User: The target is a type II toxin-antitoxin system RelE/ParE family toxin from Sphingomonas, and the binder is an antibody Fv with chains H and L, each chain numbered sequentially.
Target sequence: MRLVFSRPAANDLREIDHWIAHDNPSRAATFVRELRSACRDLLAFPKAYPVDPRYLPIEIHRRSHGRYVIFYRIGQDRLTIIGIVHSARDSGTILAPRLA
Starting antibody: VH: EVQLQESGPSLVKPSQTLSLTCSVTGDSVSDNGWSWIRKFPGNKLEYMGYILFSGKTNYHPSLKSRISITRDTSKNQYYLQLNSVTTEDTATYYCASLPLDVWGAGTTVTVSS VL: DIVLTQSPATLSVTPGDSVSLSCRASQSVDFLLHWYQQKSHESPRLLIKYATTLESGIPSRFSGSGSGTDFTLSINSVETEDFGMYFCQQTDALPSTFGGGTKLEIK

A model of the two together, with the target as the first chain:
């Protein structure tokens, strides 16, 4: 099983980087690296973090890192990051079109 | 290439604390997760616990009252501390990456009077 | 805790034989099952991850199959270097657990 960022999730990372870099470029770099490492850690115990019931029957797991929530889907060939969303935002509205 | 090497005492007395070090080369200890596994006499393996890159830990429930896994990024090492050992803690102790694709050579620890 | 039962406990074979090692879980672990080889005086070596994925550098004579509760490690044409212990591990639920092992020995 490989770690894969969906195109929208890759865009999420770029937006997080740009948002933080406006005020603190060095922190933007370190935080994006932390998010990538948090995603990579999921491969060891993919089910250690809860399923978000809002997306059932699609099993979307969620893991917090700082003020962001990592949403991911587990498959045999790949673990796919669906989104990385600030906890203050409405992830339901943001993720729904990505799951169609 | 990532390499792992355990170090520490080979003999510990009952009721003492077992302390082991895993030295990591070829990667930063802060950029990955790391595990401790032990193999008892009779070839039984036990996943003792792990530390994530974030510093968060998870421990086997039967050990959680006496186990600690920590790291030191300046030394590029991570550690196992097991308190109040008994003869039942006699085992070969392995450090390993998370997931378990790289293992140390193992170190045998005997708990005996 | 999820119990992994490996069978047989010991398997005696001649080099060139093809063999299958069983790992049975007490509840479904989906495909989150991994296989390790441990030779005498060595550390464990990952062979198969996620039930069927061959780890890089492992000979293609090794293969894994199964899902849910029943898993098989197959070795097509055993070589002398393959003798040793084989363990399965599940990563579906915490704590992660290992099977009791199968010893593959020369007949």
């Amino acid at each position: 099983m490989r770690l894969v960022f969906s195109r929208p999730a890759a865009n999420d990372l770029r937006e997080i980087d740009h948002w933080i870099a406006h005020d603190n470029p060095s922190r933007a770099a370190t935080f994006v690296r932390e998010l990538r490492s948090a995603c990579r850690d999921l491969l060891a115990f993919p089910k250690a973090y809860p399923v978000d019931p809002r997306y059932l029957p699609i099993e979307i797991h969620r893991r917090s890192h700082g003020r962001y929530v990592i949403f991911y889907r587990i498959g045999q060939d790949r673990l796919t990051i669906i989104g990385i969303v600030h906890s203050a935002r409405d992830s339901g509205t943001i993720l729904a079109p990505r799951l169609a | 290439e990532v390499q792992l090497q355990e170090s520490g005492p080979s003999l510990v007395k009952p009721s003492q604390t077992l302390s082991l070090t895993c030295s990591v080369t070829g990667d930063s200890v802060s950029d990955n997760g790391w595990s401790w596994i032990r193999k008892f006499p009779g070839n039984k393996l036990e996943y003792m616990g792990y530390i994530l890159f974030s510093g968060k830990t998870n421990y086997h429930p039967s050990l959680k009252s006496r186990i600690s896994i920590t790291r030191d990024t300046s030394k590029n090492q991570y550690y196992l501390q097991l308190n109040s050992v008994t003869t039942e803690d006699t085992a070969t102790y392995y450090c390993a990456s998370l997931p378990l694709d790289v293992w140390g050579a193992g170190t045998t620890v005997t708990v005996s009077s | 805790d999820i119990v992994l039962t490996q069978s047989p406990a010991t398997l005696s074979v001649t080099p060139g034989d093809s063999v299958s090692l069983s790992c049975r879980a007490s509840q479904s672990v989906d495909f989150l099952l991994h296989w390790y080889q441990q030779k005498s005086h060595e550390s464990p070596r990952l062979l198969i991850k996620y039930a069927t994925t061959l780890e890089s550098g492992i000979p293609s004579r090794f293969s894994g199959s199964g899902s849910g509760t029943d898993f098989t490690l197959s070795i097509n044409s055993v070589e002398t270097e393959d003798f040793g212990m084989y363990f399965c591990q599940q990563t579906d639920a915490l704590p992660s657990t290992f099977g009791g092992g199968t010893k593959l020995e020369i007949k």
Structures and effects alike are computed by a structure prediction model, and no experiment has confirmed them. Step 1 makes L:L32V/L:Y50H, one mutation in CDR-L1 and one in CDR-L2. What happens?

Model: With L:L32V/L:Y50H, predicted binding is far weaker than for the parent, here the starting antibody, which stays in place. In the parent, L:L32 packs against target P46 and K47, while L:Y50 rests on target M1 and its side chain hydrogen-bonds to the backbone of target L43. The variant's predicted placement is too uncertain to read new contacts from. Valine is smaller than leucine and histidine lacks tyrosine's phenol, so both contacts may suffer, but the pair cannot be separated.

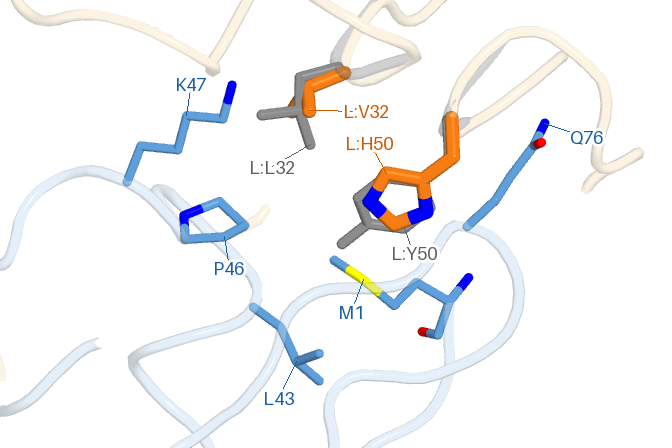
L:L32V and L:Y50H near target M1, L43, P46, K47 and Q76, with old side chains gray, new ones orange and target residues blue. Dashes in these pictures mark polar contacts in a single prediction; the discussion ignores those that don't recur across predictions.

User: Step 2 goes back to the parent and makes one CDR-L2 mutation, L:T52K. Does a long, positively charged side chain change anything?

Model: L:T52K leaves predicted binding about the same, and the parent is kept. Threonine hydrogen-bonds to target Q76; lysine packs against that same residue instead. Elsewhere, H:F53 loses its contact with target D41. One modest contact replacing another probably explains the small effect.

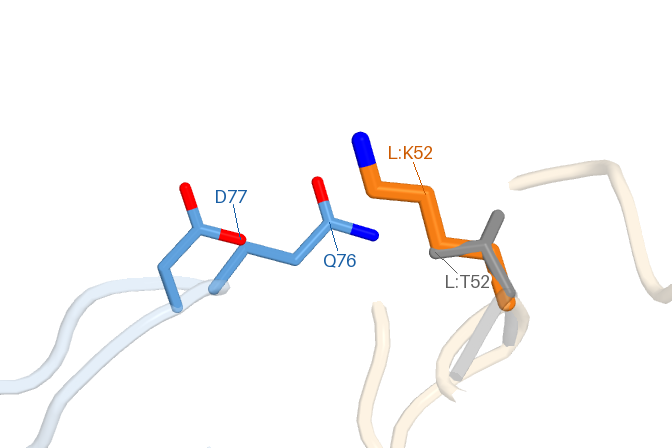
L:T52K beside target Q76 and D77.

User: Step 3 combines H:N32V in CDR-H1, H:P99M in CDR-H3 and L:L32G in CDR-L1. How does the trio do?

Model: Predicted binding is about level with the parent for H:N32V/H:P99M/L:L32G, so the trio is not carried forward. Two positions that had no steady target contact now have one: H:V32 packs on target R40, and H:M99 on target L43 and A44. Against that, L:G32 has no side chain to reach target P46 and K47, L:F31 loses target I74 and G75, and H:F53 loses target D41. Gains and losses may roughly cancel, though the individual effects stay hidden.

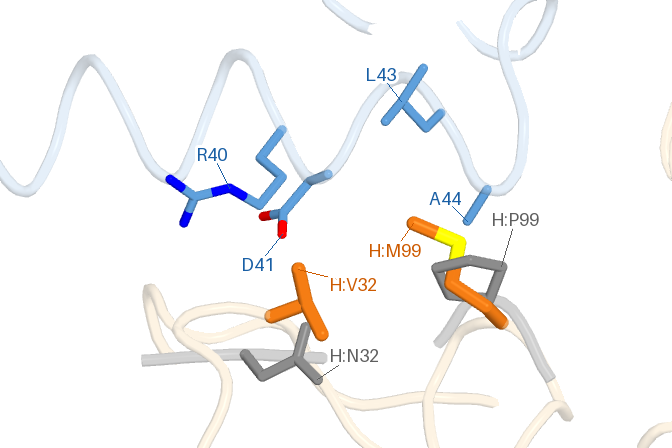
H:P99M and H:N32V near target R40, D41, L43 and A44.

User: Step 4 tests L:F31D/L:Y50V on the same parent. What do an acid in CDR-L1 and a small aliphatic residue in CDR-L2 do?

Model: L:F31D/L:Y50V makes predicted binding far weaker, and the parent stands. L:F31 had packed on target I74, G75 and Q76, and L:Y50 had its contacts with target M1 and L43. No reliable placement emerges for the variant, so its contacts can't be described. A likely reason is the loss of two aromatic side chains at once; which loss matters more is unknown.

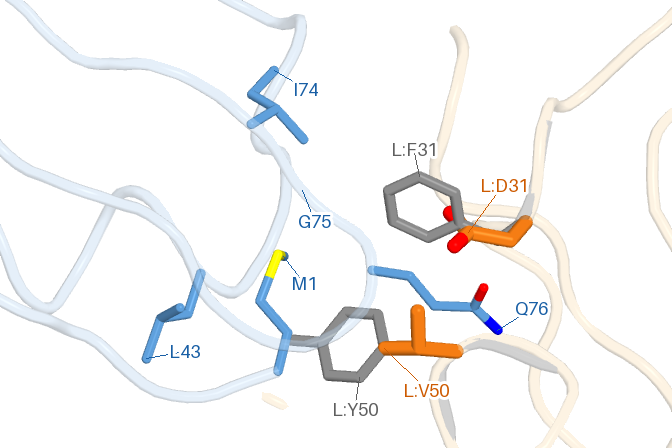
L:F31D and L:Y50V near target M1, L43, I74, G75 and Q76.

User: In step 5 the only mutation is L:D30Q, in CDR-L1. Is the negative charge important there?

Model: It appears to be: L:D30Q alone gives far weaker predicted binding, and the parent remains. L:D30 forms a salt bridge with target K47. Glutamine is polar but uncharged, so it cannot keep that ionic pairing, which probably accounts for much of the drop. The new antibody position is not predicted with confidence.

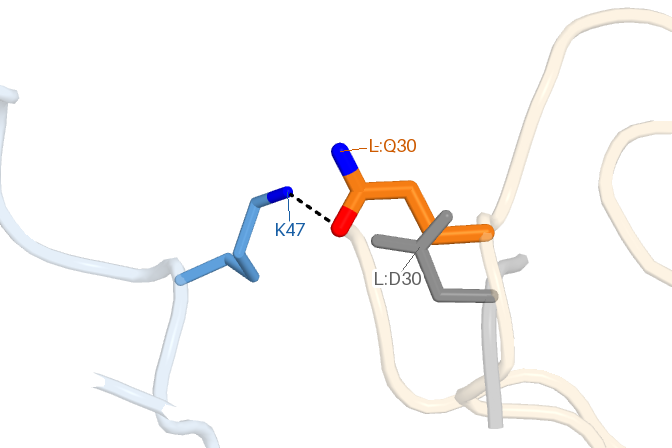
L:D30Q opposite target K47.

User: Step 6 pairs H:F53R in CDR-H2 with H:L98M in CDR-H3. Does arginine find a partner?

Model: It does, yet H:F53R/H:L98M has weaker predicted binding than the parent and is dropped. H:F53 packs on target S37 and D41. H:R53 keeps those contacts and adds a salt bridge with target D41, but it also sits close to target R40, and that like charge may offset the benefit. H:M98 still packs on target A44 and adds F45. Since the two were changed together, the loss can't be pinned on either.

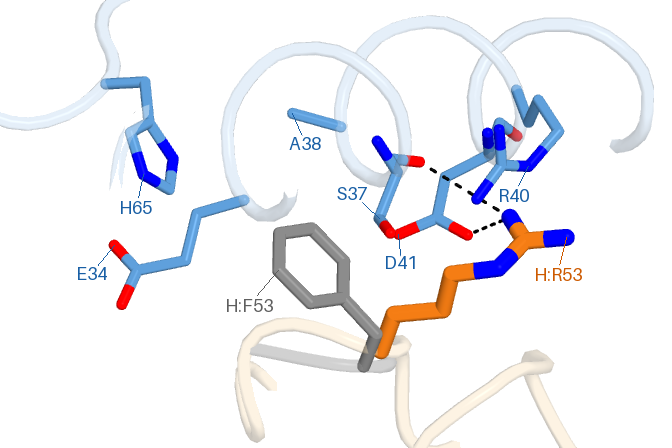
H:F53R near target E34, S37, A38, R40, D41 and H65.

User: Step 7 is H:P99W/L:D30E: a large aromatic in CDR-H3, and a longer acid in CDR-L1. What is the verdict?

Model: Predicted binding is stronger with H:P99W/L:D30E, which becomes the new parent. H:P99 had no steady target contact, whereas H:W99 packs on target R40, L43 and A44. L:E30 keeps the salt bridge with target K47, as expected for another acid. Nearby, H:L98 gains target D41 while H:F53 loses it. The added surface of tryptophan may help, but the two mutations were not tested apart.

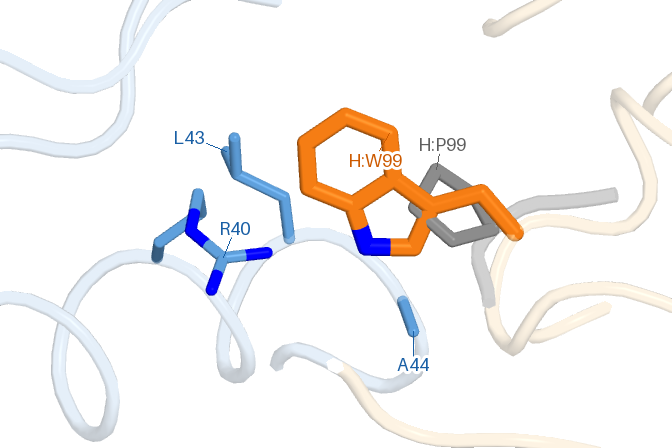
H:P99W near target R40, L43 and A44.

User: Step 8 returns to L:T52K, now on this new parent. Does the changed background matter?

Model: Not noticeably. L:T52K again leaves predicted binding about the same, and the parent keeps H:W99, L:E30 and L:T52. Here the threonine only grazes target Q76, while the lysine packs on it. That extra contact, on a polar residue, seems to be worth little by itself.

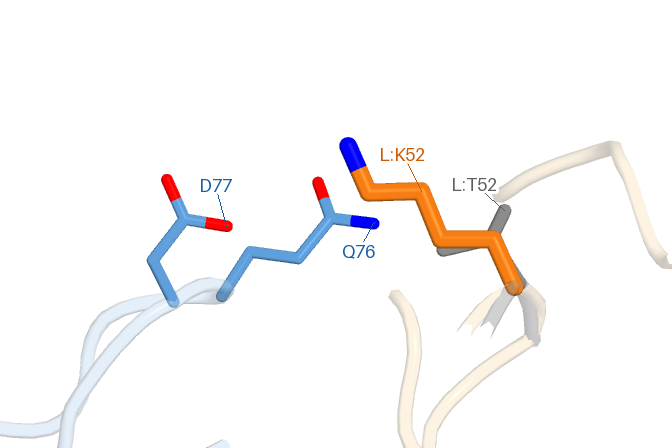
L:T52K beside target Q76 and D77, in the step 8 background.

User: Step 9 adds just a hydroxyl group in CDR-H2, with H:F53Y. What does it bring?

Model: H:F53Y brings weaker predicted binding, so H:F53 stays in the parent. Both side chains pack on target E34, S37, A38 and H65, and tyrosine adds a hydrogen bond to H65. The backbone of H:D31 also gains a hydrogen bond to target S37, while L:F31 loses target I74. The contact list doesn't really explain the result; a cost for placing a polar hydroxyl in this packed spot is one possibility.

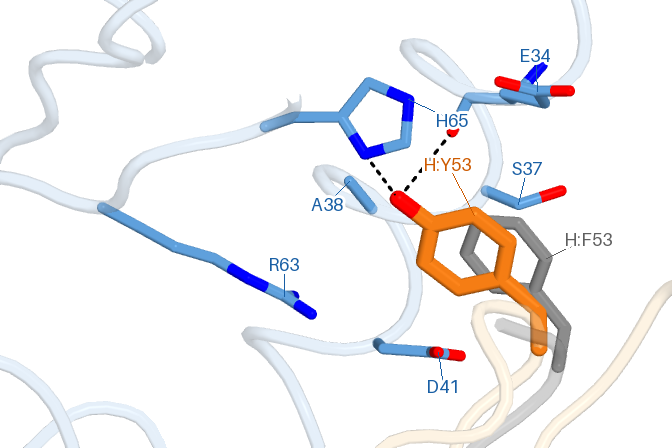
H:F53Y near target E34, S37, A38, D41, R63 and H65.

User: Step 10 changes three light-chain residues: L:Y50M and L:T52R in CDR-L2, and L:D92E in CDR-L3. How does that combination fare?

Model: Predicted binding becomes far weaker with L:Y50M/L:T52R/L:D92E, and the parent is unchanged. Before the change, L:Y50 contacts target M1 and the backbone of L43, L:T52 touches Q76 lightly, and L:D92 makes a salt bridge with K47. The variant has no dependable predicted placement. Methionine cannot supply tyrosine's hydroxyl, a plausible part of the loss, but the three effects remain entangled.

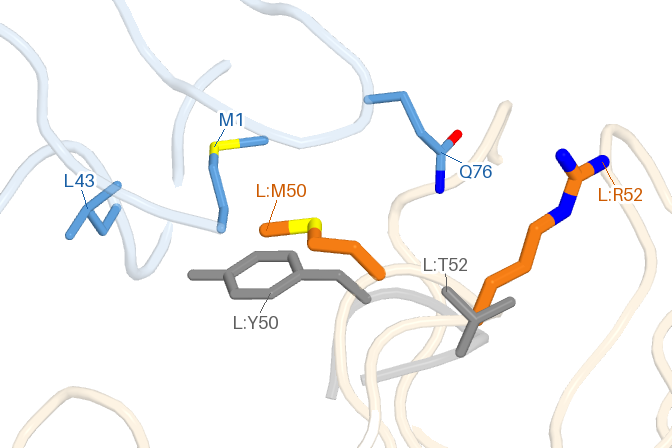
L:Y50M and L:T52R near target M1, L43 and Q76.

User: Step 11 makes L:Y50F, which keeps the ring, together with L:L94I in CDR-L3. Is the ring enough?

Model: Not in this pairing: L:Y50F/L:L94I has far weaker predicted binding, and the parent stays. Phenylalanine lacks the hydroxyl that lets L:Y50 hydrogen-bond to the backbone of target L43, which may be why. L:L94, for its part, packs on target F45, and its change to isoleucine could also contribute. Again the predicted placement is too unsure to show what replaces these contacts.

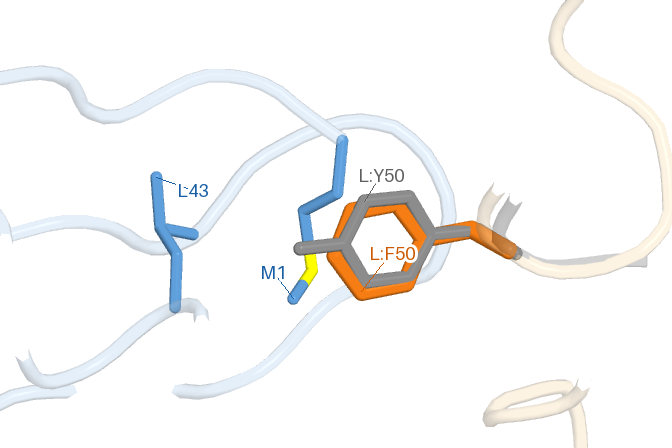
L:Y50F near target M1 and L43.

User: Step 12 revisits CDR-H3 with H:W99M alone. What does swapping the aromatic for a flexible, nonpolar chain do?

Model: H:W99M gives stronger predicted binding and becomes the parent, with L:E30 still in place. Methionine keeps the packing on target L43 and A44 but gives up tryptophan's contact with target R40. The slimmer side chain perhaps suits these two nonpolar residues better. As a single mutation, this is a clean comparison: methionine is favored over tryptophan here.

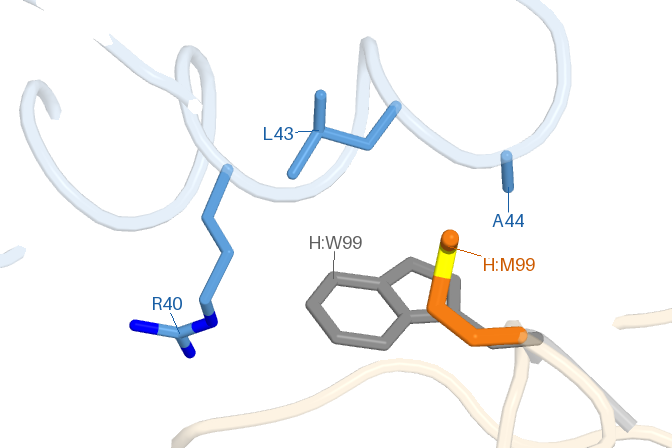
H:W99M near target R40, L43 and A44.

User: Step 13 joins H:N32D in CDR-H1, L:E30D in CDR-L1 and L:T52K in CDR-L2. Where does this leave the design?

Model: Predicted binding is stronger again with H:N32D/L:E30D/L:T52K, and all three enter the parent. H:N32 barely reached target R40; H:D32 forms a salt bridge with it. L:D30 preserves the salt bridge to target K47, and L:K52 trades a hydrogen bond to target Q76 for packing. The backbone of H:D31 also gains a hydrogen bond to target S37, and L:F31 gains M1. The new opposite-charge pair at R40 is a reasonable candidate for the gain, but nothing here isolates it.

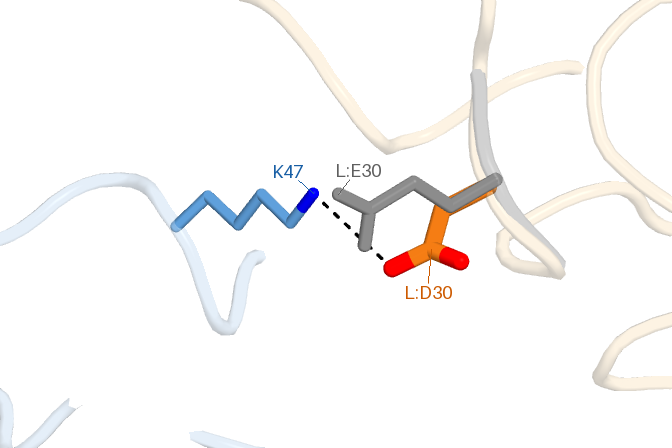
L:E30D opposite target K47.

User: Step 14 tries L:L94F in CDR-L3. Does an aromatic improve on leucine?

Model: L:L94F makes no clear difference to predicted binding, so the parent keeps leucine. Either side chain packs on target F45, which likely explains the tolerance. L:K52 gains a salt bridge with target D77, without a visible overall benefit.

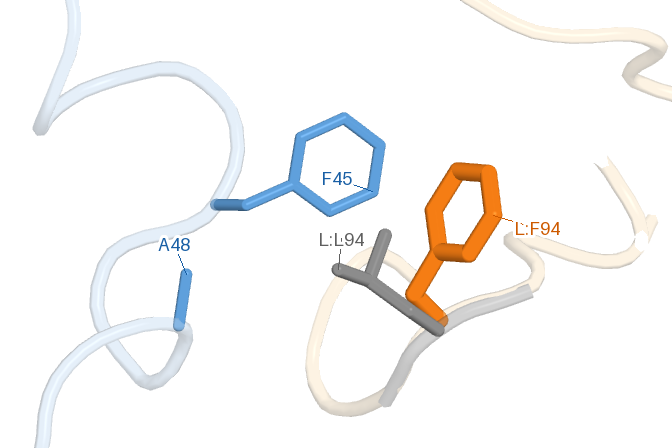
L:L94F near target F45 and A48.

User: In step 15, H:L52Y puts a larger, more polar side chain in CDR-H2. What follows?

Model: Weaker predicted binding follows from H:L52Y, and H:L52 is retained. Tyrosine still packs on target D41 and adds a hydrogen bond to Y49, while L:F31 loses its contact with target M1. The contacts alone don't settle why; the bulkier residue may fit less well.

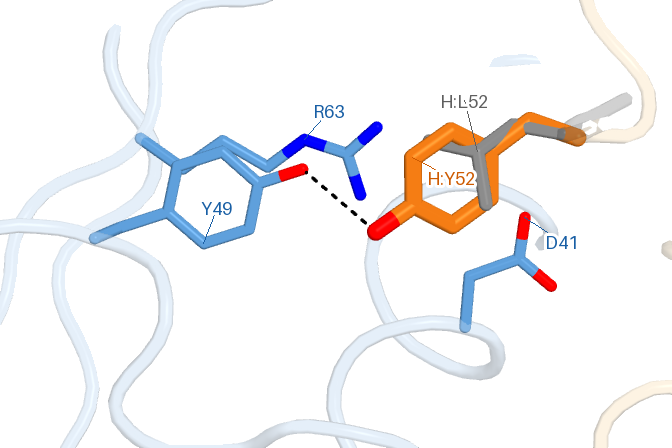
H:L52Y near target D41, Y49 and R63.

User: Step 16 makes L:F31K/L:L32I/L:T91S, two mutations in CDR-L1 and one in CDR-L3. What is the effect?

Model: L:F31K/L:L32I/L:T91S leaves predicted binding far weaker, and the parent is kept. L:F31 packed on target M1, I74, G75 and Q76; L:K31 only brushes Q76. L:I32 keeps target P46 but loses K47. L:S91 still packs on target F45 and gains a side-chain hydrogen bond to the backbone of A44. Replacing a broad aromatic contact with a charged chain is a likely contributor, though the three mutations are not separated.

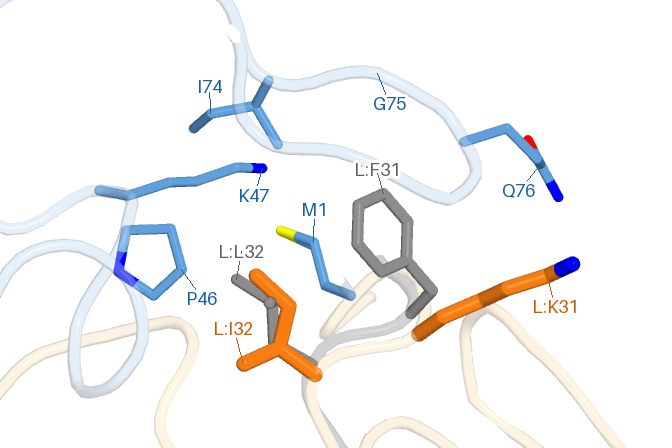
L:F31K and L:L32I near target M1, P46, K47, I74, G75 and Q76.

User: Which design is the overall best, and how does it differ from the start?

Model: It is the parent set at step 13, which carries H:N32D/H:P99M/L:T52K relative to the start; L:30 is aspartate again. Its predicted binding is far stronger than the starting antibody's, and its interface is predicted with confidence.
Final antibody: VH: EVQLQESGPSLVKPSQTLSLTCSVTGDSVSDDGWSWIRKFPGNKLEYMGYILFSGKTNYHPSLKSRISITRDTSKNQYYLQLNSVTTEDTATYYCASLMLDVWGAGTTVTVSS VL: DIVLTQSPATLSVTPGDSVSLSCRASQSVDFLLHWYQQKSHESPRLLIKYAKTLESGIPSRFSGSGSGTDFTLSINSVETEDFGMYFCQQTDALPSTFGGGTKLEIK

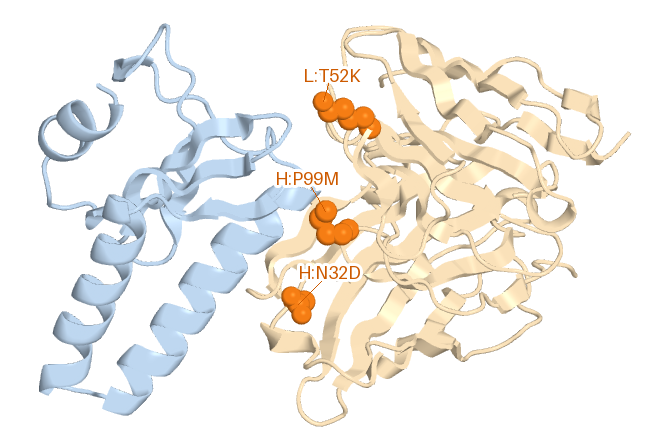
The whole final complex, with the target pale blue, the antibody pale orange and the side chains that differ from the start shown as orange spheres.

User: What, then, does this target want from a binder?

Model: The predictions favor acids facing the target's basic residues. At L:30, aspartate or glutamate can pair with target K47, while neutral glutamine is strongly disfavored. L:D92 pairs with the same lysine; its glutamate version appeared only in a failing combination, so that swap is unresolved. At H:32, aspartate facing target R40 looks promising but unproven alone.

Around these charges, the predictions favor well-fitted packing. H:99 does best with methionine against target L43 and A44, ahead of tryptophan. H:53 favors phenylalanine: tyrosine weakens predicted binding, and arginine did so alongside another mutation. H:52 favors leucine over tyrosine. An extra hydrogen bond or salt bridge is therefore no guarantee of a gain.

On the light chain, keeping L:Y50 is the cautious choice, since histidine, valine, methionine and phenylalanine all appeared in far weaker combinations. The same caution applies to the aromatic L:F31, where aspartate and lysine did. L:L32 is less clear, because its glycine version came in a trio that broke even. L:52 accepts threonine or lysine, and L:94 accepts leucine or phenylalanine against target F45. Above all, avoid removing the negative charge at L:30, and be wary of putting positive charge near target R40.